# Nanobody substitutions against a Kitasatospora LuxR-family regulator

The nanobody covers a surface of helices and adjoining loops on a LuxR C-terminal-related transcriptional regulator from Kitasatospora. This surface combines acidic and basic side chains with aromatic residues and exposed backbone. All structures and binding outcomes here are computed, and none has been measured.

Target sequence: MDVTEPAVASRELTDHERRILRHVAAGGTNPAIAQHLYLSVDTVKSTLHSACQKLGARNRAHAVALAAQWGFITLDHVVPVLRL

Starting nanobody: DVQLVESGGGVVQPGGSLRLSCVASGYISRFYNMGWYRQAPGKEREKVAHITSRGTTYYADSAKGRFTISRDESKNTVYLQMNSLRPEDTAAYYCRALDDYEFKTYWGQGTLVTVSS

Predicted structure:
């Protein structure tokens, strides 16, 4: 196996990063997350950037998948909000 | 007001075994991920193992086949059974818990493991 986990493990996500990624997983946009958490949009963006760098993620969708795979967040609470 | 208290560290010879325990002051069911990290002097803290509330486990390559993580909800405890210990396993071992409700990481104070030849 060529992908090692040690770099991700040694650079633990902060509580703030995990919280924001959880809202991304729930479908939140940066402005919606900022409003919900009483943060600036710039803070949400910089936090997501940091999380992506720590996870080696290409974008926020990839970051959510990697964070869940490595146990930094759980997806157990993610539910659809759209009715079909 | 969550506290994690590790125990079970000590000095052992190579090839020996130790069982680490991490007792939580609150219900461990609130933590969706609990695990063990270690840090040798002058090195970065590294993950050893974790176990999720669903029972899924992960082991670092250095731990696979030698260490076993488990959790006991009734005792609010997470264990790390360490077998076939080597001098390079010498480190401070820390329990870590991830709280889904408050999105917080909790760390124990650590327990020392020394494997000396």
């Amino acid at each position: 196996m060529d992908v090692t986990e040690p770099a991700v493990a040694s650079r633990e996500l902060t509580d703030h990063e995990r919280r924001i990624l959880r809202h991304v997983a729930a479908g939140g946009t940066n402005p919606a997350i900022a409003q919900h958490l009483y943060l600036s949009v710039d803070t949400v963006k910089s936090t997501l950037h940091s999380a992506c760098q720590k996870l080696g993620a290409r974008n926020r969708a990839h970051a959510v998948a990697l964070a869940a795979q490595w146990g930094f967040i759980t997806l157990d609470h993610v539910v659809p909000v759209l009715r079909l | 007001d969550v506290q994690l208290v590790e125990s079970g560290g000590g000095v052992v010879q190579p090839g020996g075994s130790l069982r680490l325990s991490c007792v939580a002051s609150g219900y461990i069911s609130r933590f969706y991920n609990m695990g063990w990290y270690r840090q040798a002097p002058g090195k970065e803290r590294e993950k050893v193992a974790h176990i999720t509330s669903r029972g899924t486990t992960y082991y670092a390559d250095s731990a696979k086949g030698r260490f076993t993580i488990s959790r006991d909800e009734s005792k609010n405890t997470v264990y790390l059974q360490m077998n076939s210990l080597r001098p390079e396993d010498t480190a401070a071992y820390y329990c870590r818990a991830l709280d889904d409700y408050e999105f917080k990481t909790y760390w124990g104070q650590g327990t020392l493991v020394t494997v000396s030849s």

Numbering is sequential along each chain and follows no antibody scheme. Substitutions are always in the nanobody, and each design is compared with the template, the best design so far.

## 1. p.Phe103Met

Phe103 in CDR3 rests against target Arg19 and Arg22. With methionine here, predicted affinity is essentially unchanged, and the template stays. Met103 keeps both contacts and reaches target Arg18, suggesting that a flexible hydrophobic chain can also cover the arginine stems.

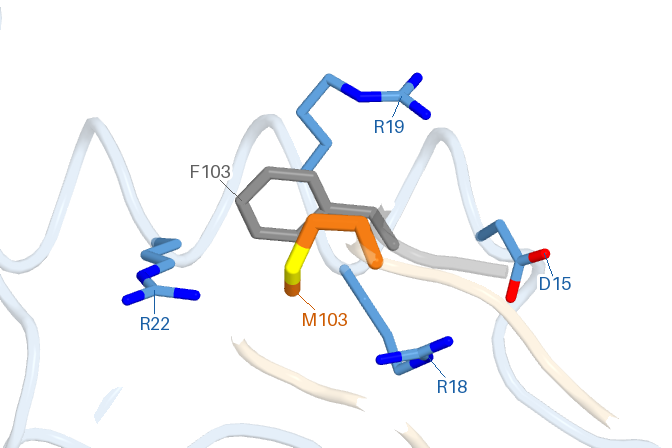
p.Phe103Met beside target Arg18, Arg19 and Arg22, with the old side chain gray, the new one orange and target residues blue. Each close-up shows one of several predicted models, with close polar atoms joined by dashes; the text counts only contacts that most of the models share.

## 2. p.Tyr32Ala, p.Asn33Ala and p.Leu98Thr

In CDR1, Tyr32 lies along target Gly71–Thr74 and hydrogen-bonds to Arg18 and the Phe72 backbone, while Asn33 bonds to the target Gly71 backbone. Leu98 in CDR3 contacts target Arg18. The design is predicted to bind worse. No reliable pose emerges; shrinking these side chains may remove too much interface, though their effects cannot be separated.

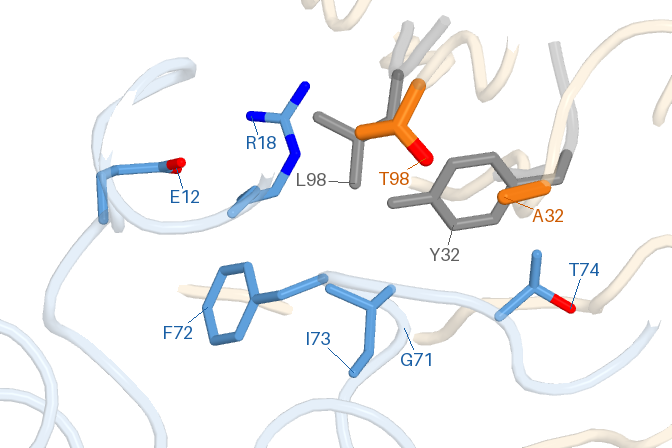
p.Tyr32Ala and p.Leu98Thr near target Arg18 and Gly71–Thr74.

## 3. p.Asp100Ser

Asp100 in CDR3 forms a salt bridge with target Arg22, contacts Thr74 and hydrogen-bonds to His77. Serine is expected to reduce affinity. The binding mode becomes uncertain, perhaps because a short, neutral side chain cannot replace the carboxylate's interactions.

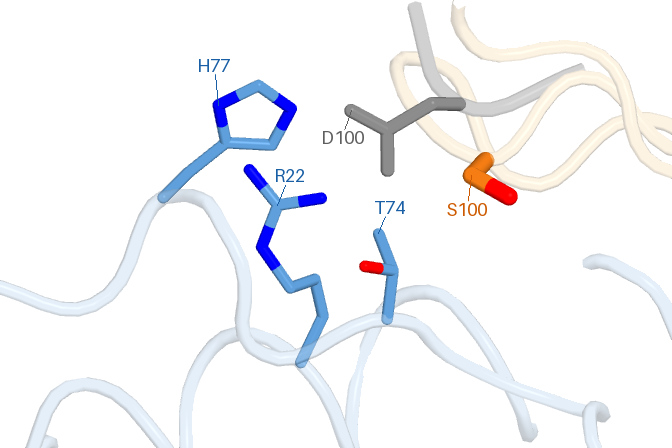
p.Asp100Ser, overlaid on the template pose, with target Arg22, Thr74 and His77.

## 4. p.Phe31Tyr, p.Ser53Tyr and p.Leu98Asn

Phe31 in CDR1 and Ser53 in CDR2 make no consistent target contact, whereas Leu98 meets target Arg18. Predicted affinity falls. The complex is poorly defined, and lost hydrophobic packing at position 98 is only one possible cause.

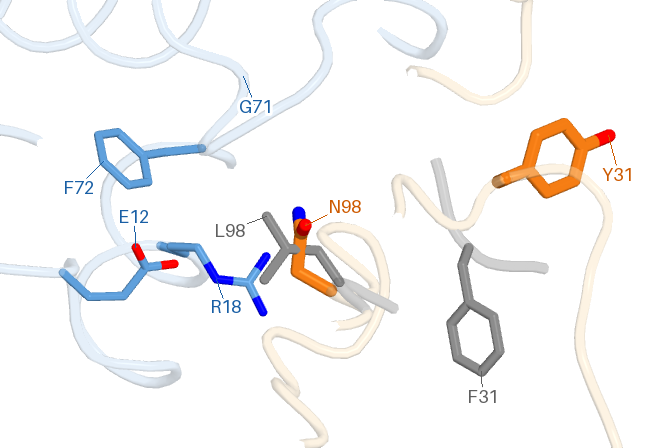
p.Phe31Tyr and p.Leu98Asn, overlaid on the template pose, with target Arg18, Gly71 and Phe72.

## 5. p.Arg54Tyr

Arg54 in CDR2 pairs with target Asp76. The tyrosine design is inferior by the score. It has no dependable pose, plausibly because this template relies on a salt bridge that tyrosine cannot form.

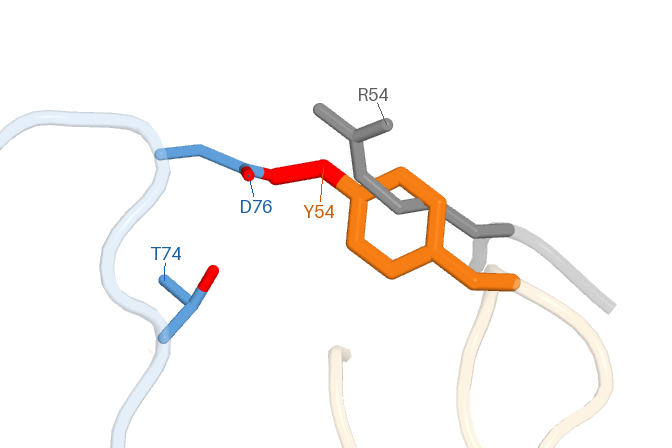
p.Arg54Tyr near target Thr74 and Asp76.

## 6. p.Tyr32Pro

Tyr32 spans the target's Gly71–Thr74 loop and bonds to Arg18 and the Phe72 backbone. The proline design is predicted to bind better and becomes the template.

Pro32 retains packing against target Gly71 and Thr74. Nanobody Asn33 now rests on target Gly71 and moves its hydrogen bond to the Trp70 backbone, and the nanobody Asp99 backbone gains a bond to target Arg18. Nanobody Asp100 loses its salt bridge to target Arg22 and its bond to His77. The compact, rigid ring may let the loops settle more favorably despite these losses.

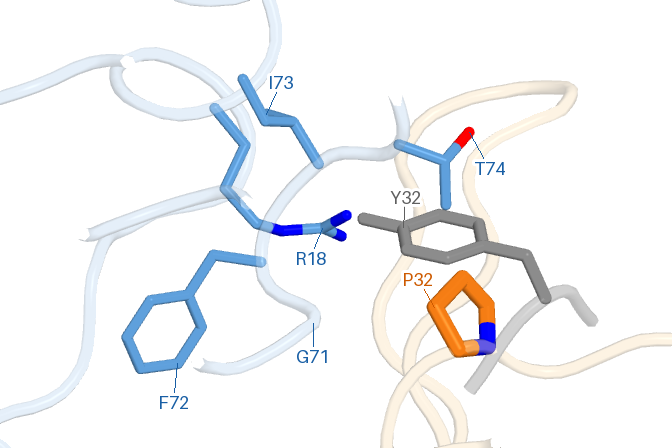
p.Tyr32Pro with target Arg18 and Gly71–Thr74.

## 7. p.Leu98Asp

In the Pro32 template, Leu98 sits against target Arg18 and Phe72. With aspartate, predicted affinity falls sharply. No convincing pose remains, suggesting that this site needs nonpolar packing more than a charge to complement the arginine.

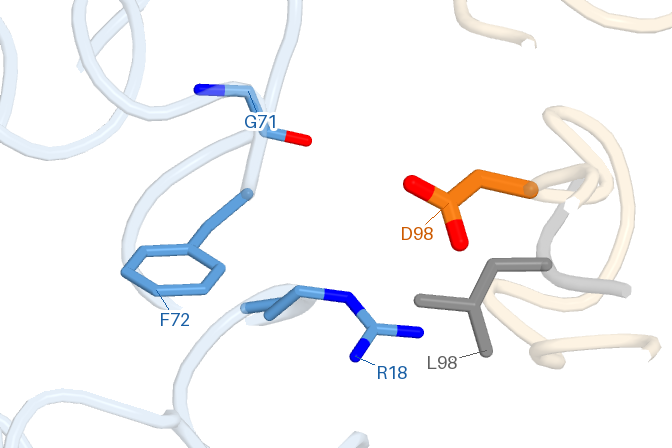
p.Leu98Asp with target Arg18, Gly71 and Phe72.

## 8. p.Asn33Met, p.Arg96His and p.Thr105Arg

Asn33 bonds to the target Trp70 backbone. In CDR3, Arg96 forms a salt bridge with target Glu12, and Thr105 bonds to target Asp15 through both backbone and side chain. The design is predicted to bind far worse. Its placement is unresolved, and disruption of any of these polar contacts could be responsible.

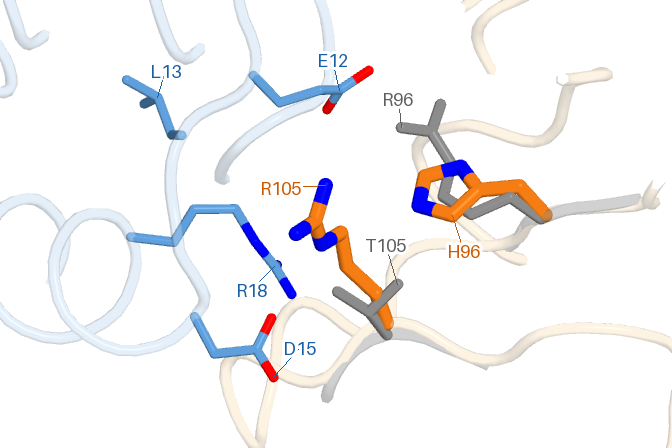
p.Thr105Arg and p.Arg96His, overlaid on the template pose, with target Glu12, Asp15 and Arg18.

## 9. p.Arg54Leu, p.Thr56Ile and p.Asp99Asn

Arg54 no longer has a stable partner, Thr56 in CDR2 contacts target Trp70, and the Asp99 backbone bonds to target Arg18. Together the substitutions are expected to reduce affinity greatly. The model yields no trustworthy pose, and the earlier contacts do not explain so large a loss.

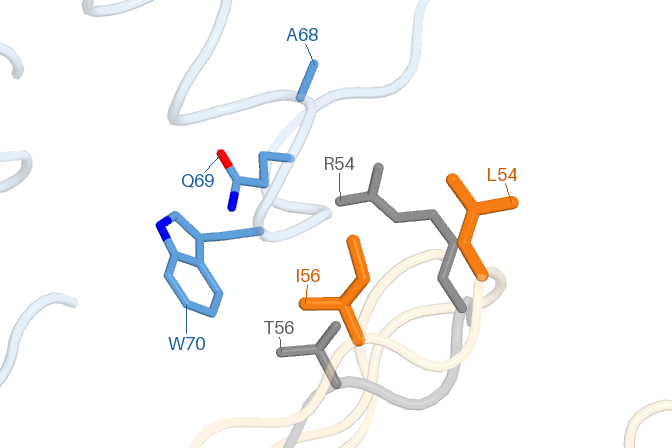
p.Thr56Ile and p.Arg54Leu near target Gln69 and Trp70.

## 10. p.Asn33Asp

Asn33 lies on target Gly71 and bonds to the Trp70 backbone. The aspartate design is far inferior by the score, with an uncertain binding mode. Asparagine probably donates its bond to a backbone carbonyl, which the similarly sized but negative aspartate cannot do.

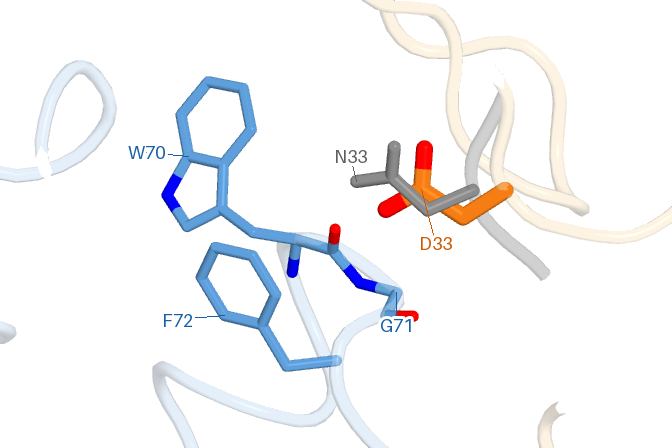
p.Asn33Asp, overlaid on the template pose, with target Trp70, Gly71 and Phe72.

## 11. p.Asn33Leu, p.Phe103Glu and p.Lys104Asn

Asn33 engages the target Trp70 backbone, Phe103 covers target Arg18, Arg19 and Arg22, and the backbone of Lys104 in CDR3 bonds to target Arg18. Predicted affinity drops steeply. The nanobody cannot be placed reliably; losing the amide or the aromatic ring could contribute, but no substitution is isolated.

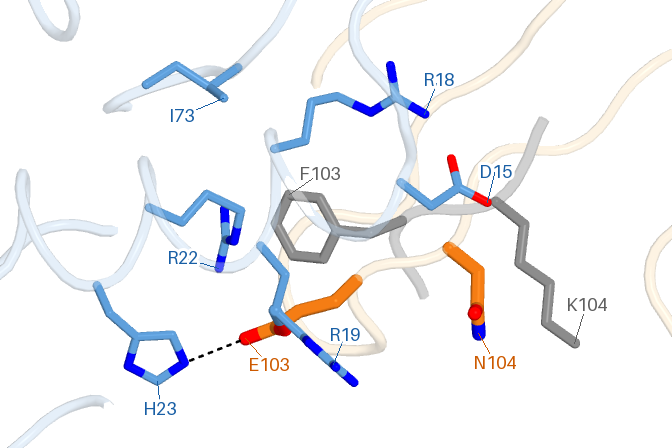
p.Phe103Glu and p.Lys104Asn with target Arg18, Arg19 and Arg22.

## 12. p.Thr105Glu

Thr105 hydrogen-bonds to target Asp15. The glutamate design is predicted to bind much worse and lacks a settled pose. Charge repulsion is plausible, but the oppositely charged arginine also appears in an inferior design, so the small hydroxyl side chain may itself matter.

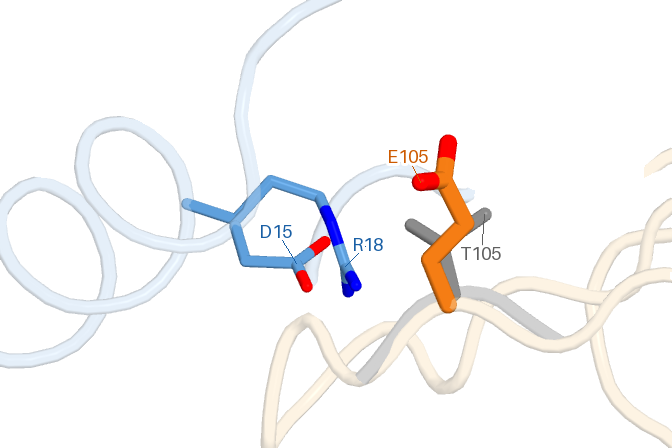
p.Thr105Glu, overlaid on the template pose, with target Asp15 and Arg18.

## 13. p.Thr57His, p.Leu98Arg and p.Phe103Tyr

Thr57 in CDR2 grazes target Trp70, Leu98 contacts target Arg18 and Phe72, and Phe103 covers the target's arginine cluster. This combination is far inferior by the score. No credible pose results. Arg98 could be repelled by target Arg18, although the other substitutions confound that reading.

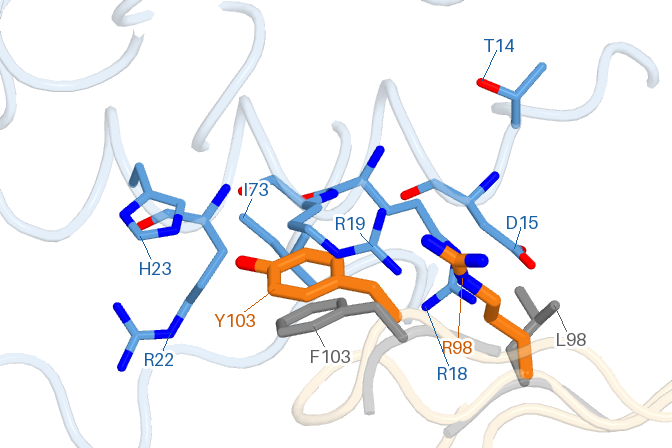
p.Phe103Tyr and p.Leu98Arg, overlaid on the template pose, with target Arg18, Arg19 and Arg22.

## 14. p.Thr52Gly

Thr52 in CDR2 leans on target Trp70. With glycine, predicted affinity falls. Gly52 hardly reaches the tryptophan, although nanobody Thr56 gains a bond to the target Gln69 backbone and nanobody Asp100 regains its salt bridge to target Arg22. These gains apparently do not offset the lost packing or added flexibility.

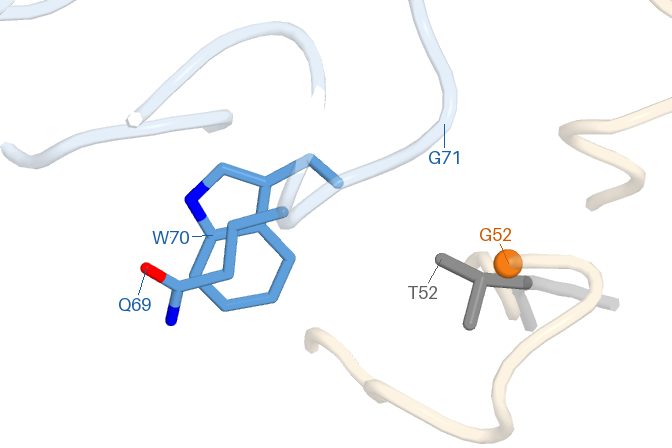
p.Thr52Gly with target Gln69, Trp70 and Gly71.

## 15. p.Lys104Asn

Lys104 bonds to target Arg18 through its backbone. Asparagine alone is expected to reduce affinity markedly, and the pose becomes unreliable. A backbone contact does not explain this side-chain preference; an effect on CDR3 shape is possible.

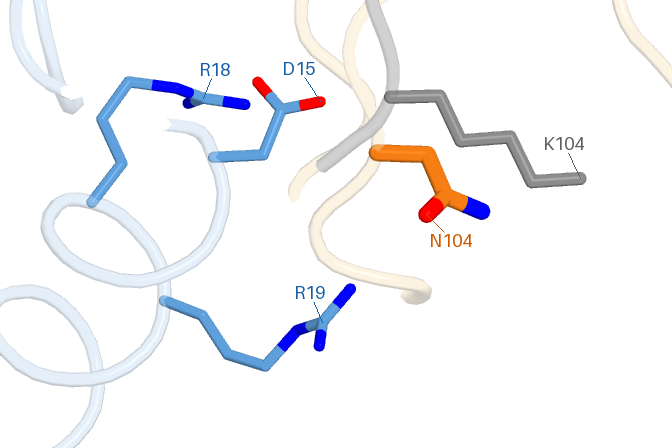
p.Lys104Asn with target Asp15, Arg18 and Arg19.

## 16. p.Leu98Phe

Leu98 contacts target Arg18 and Phe72. The phenylalanine design is predicted to bind far worse, with no well-defined pose. Hydrophobicity alone thus seems insufficient: smaller, polar, charged and bulkier replacements all occur in inferior designs, suggesting a close fit to leucine.

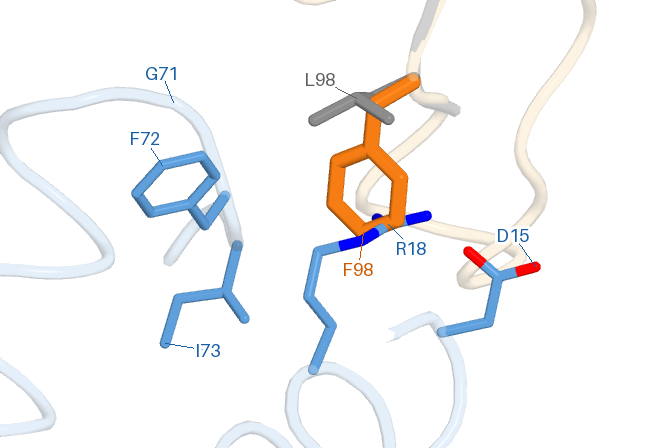
p.Leu98Phe, overlaid on the template pose, with target Arg18, Gly71 and Phe72.

## 17. p.Thr52Ala, p.Thr56Leu and p.Phe103Tyr

Thr52 and Thr56 both contact target Trp70, and Phe103 lies across target Arg18, Arg19 and Arg22. Predicted affinity rises substantially, and this design becomes the template.

Ala52 preserves the Trp70 contact, while Leu56 covers both target Gln69 and Trp70. Tyr103 keeps the arginine packing, reaches target Ile73 and hydrogen-bonds to the Thr74 backbone; its own backbone bonds to target Arg18 and Arg19. Nanobody His50 gains contact with target Phe72, although nanobody Asp100 now lies near the like-charged target Asp76.

Broader nonpolar coverage and the added hydroxyl may both help. No substitution can take sole credit, and Tyr103 also occurs in the inferior design 13.

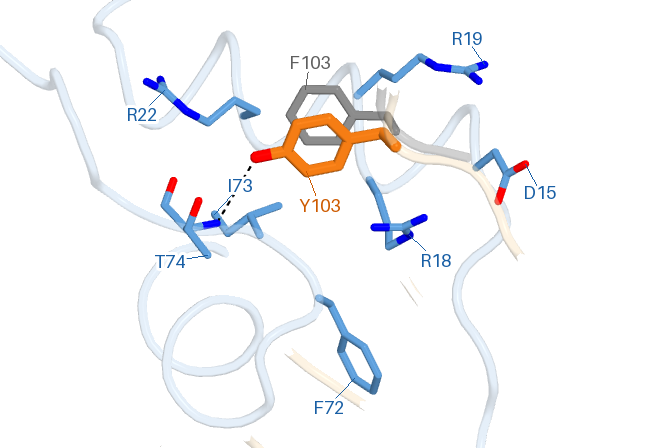
p.Phe103Tyr with target Arg18, Arg19, Arg22, Ile73 and Thr74.

## 18. p.His50Leu, p.Tyr58Phe and p.Arg96Tyr

In CDR2, His50 bonds to the target Ala9 backbone and contacts Trp70 and Phe72, while Tyr58 meets target Ala9, Ser10 and Trp70. Arg96 pairs with target Glu12. The design is expected to bind far worse. Its pose is indeterminate, possibly reflecting loss of the histidine hydrogen bond, the salt bridge or both.

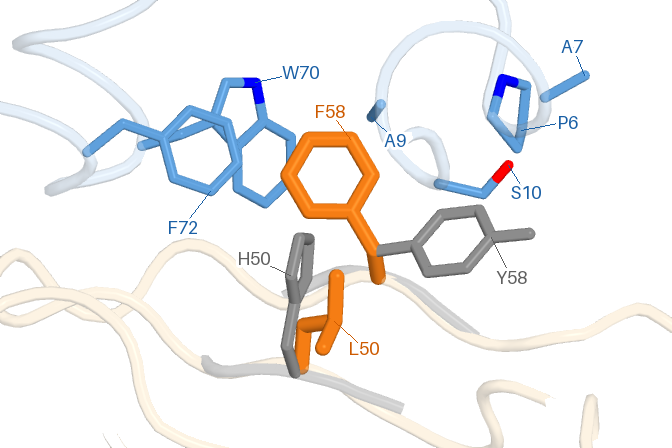
p.Tyr58Phe and p.His50Leu, overlaid on the template pose, with target Ala9, Ser10, Trp70 and Phe72.

## What the predictions favor

Design 17 is the best overall, carrying p.Tyr32Pro, p.Thr52Ala, p.Thr56Leu and p.Phe103Tyr. It is predicted to bind far better than the starting nanobody, with moderate confidence in the interface.

Final nanobody: DVQLVESGGGVVQPGGSLRLSCVASGYISRFPNMGWYRQAPGKEREKVAHIASRGLTYYADSAKGRFTISRDESKNTVYLQMNSLRPEDTAAYYCRALDDYEYKTYWGQGTLVTVSS

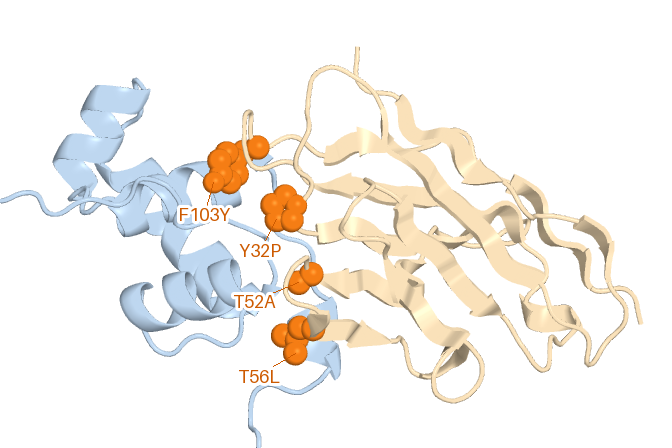
The final complex, with the target pale blue, the nanobody pale orange and side chains that differ from the start as orange spheres.

The predictions favor close packing around target Trp70, supplied by nanobody His50, Ala52, Leu56 and Tyr58. The adjoining target loop suits a compact proline at nanobody position 32 and a hydrogen-bonding amide at 33. Target Arg18, Arg19 and Arg22 are covered by nanobody Tyr103, with Leu98 fitting against target Arg18 and Phe72, and CDR3 backbone bonds securing Arg18 and Arg19.

The acidic target residues take polar partners: nanobody Arg96 and framework Tyr37 and Lys47 at Glu12, Thr105 at Asp15, and Arg30 at Asp76. Of these, only position 105 is tested alone.

The predictions disfavor acidic residues at nanobody positions 33, 98 and 105, phenylalanine at 98, glycine at 52 and asparagine at 104. Serine at 100 and tyrosine at 54 are also disfavored, at least in the starting design. Overall, this target appears to prefer well-fitted side chains and backbone hydrogen bonds to charges added simply to match its own.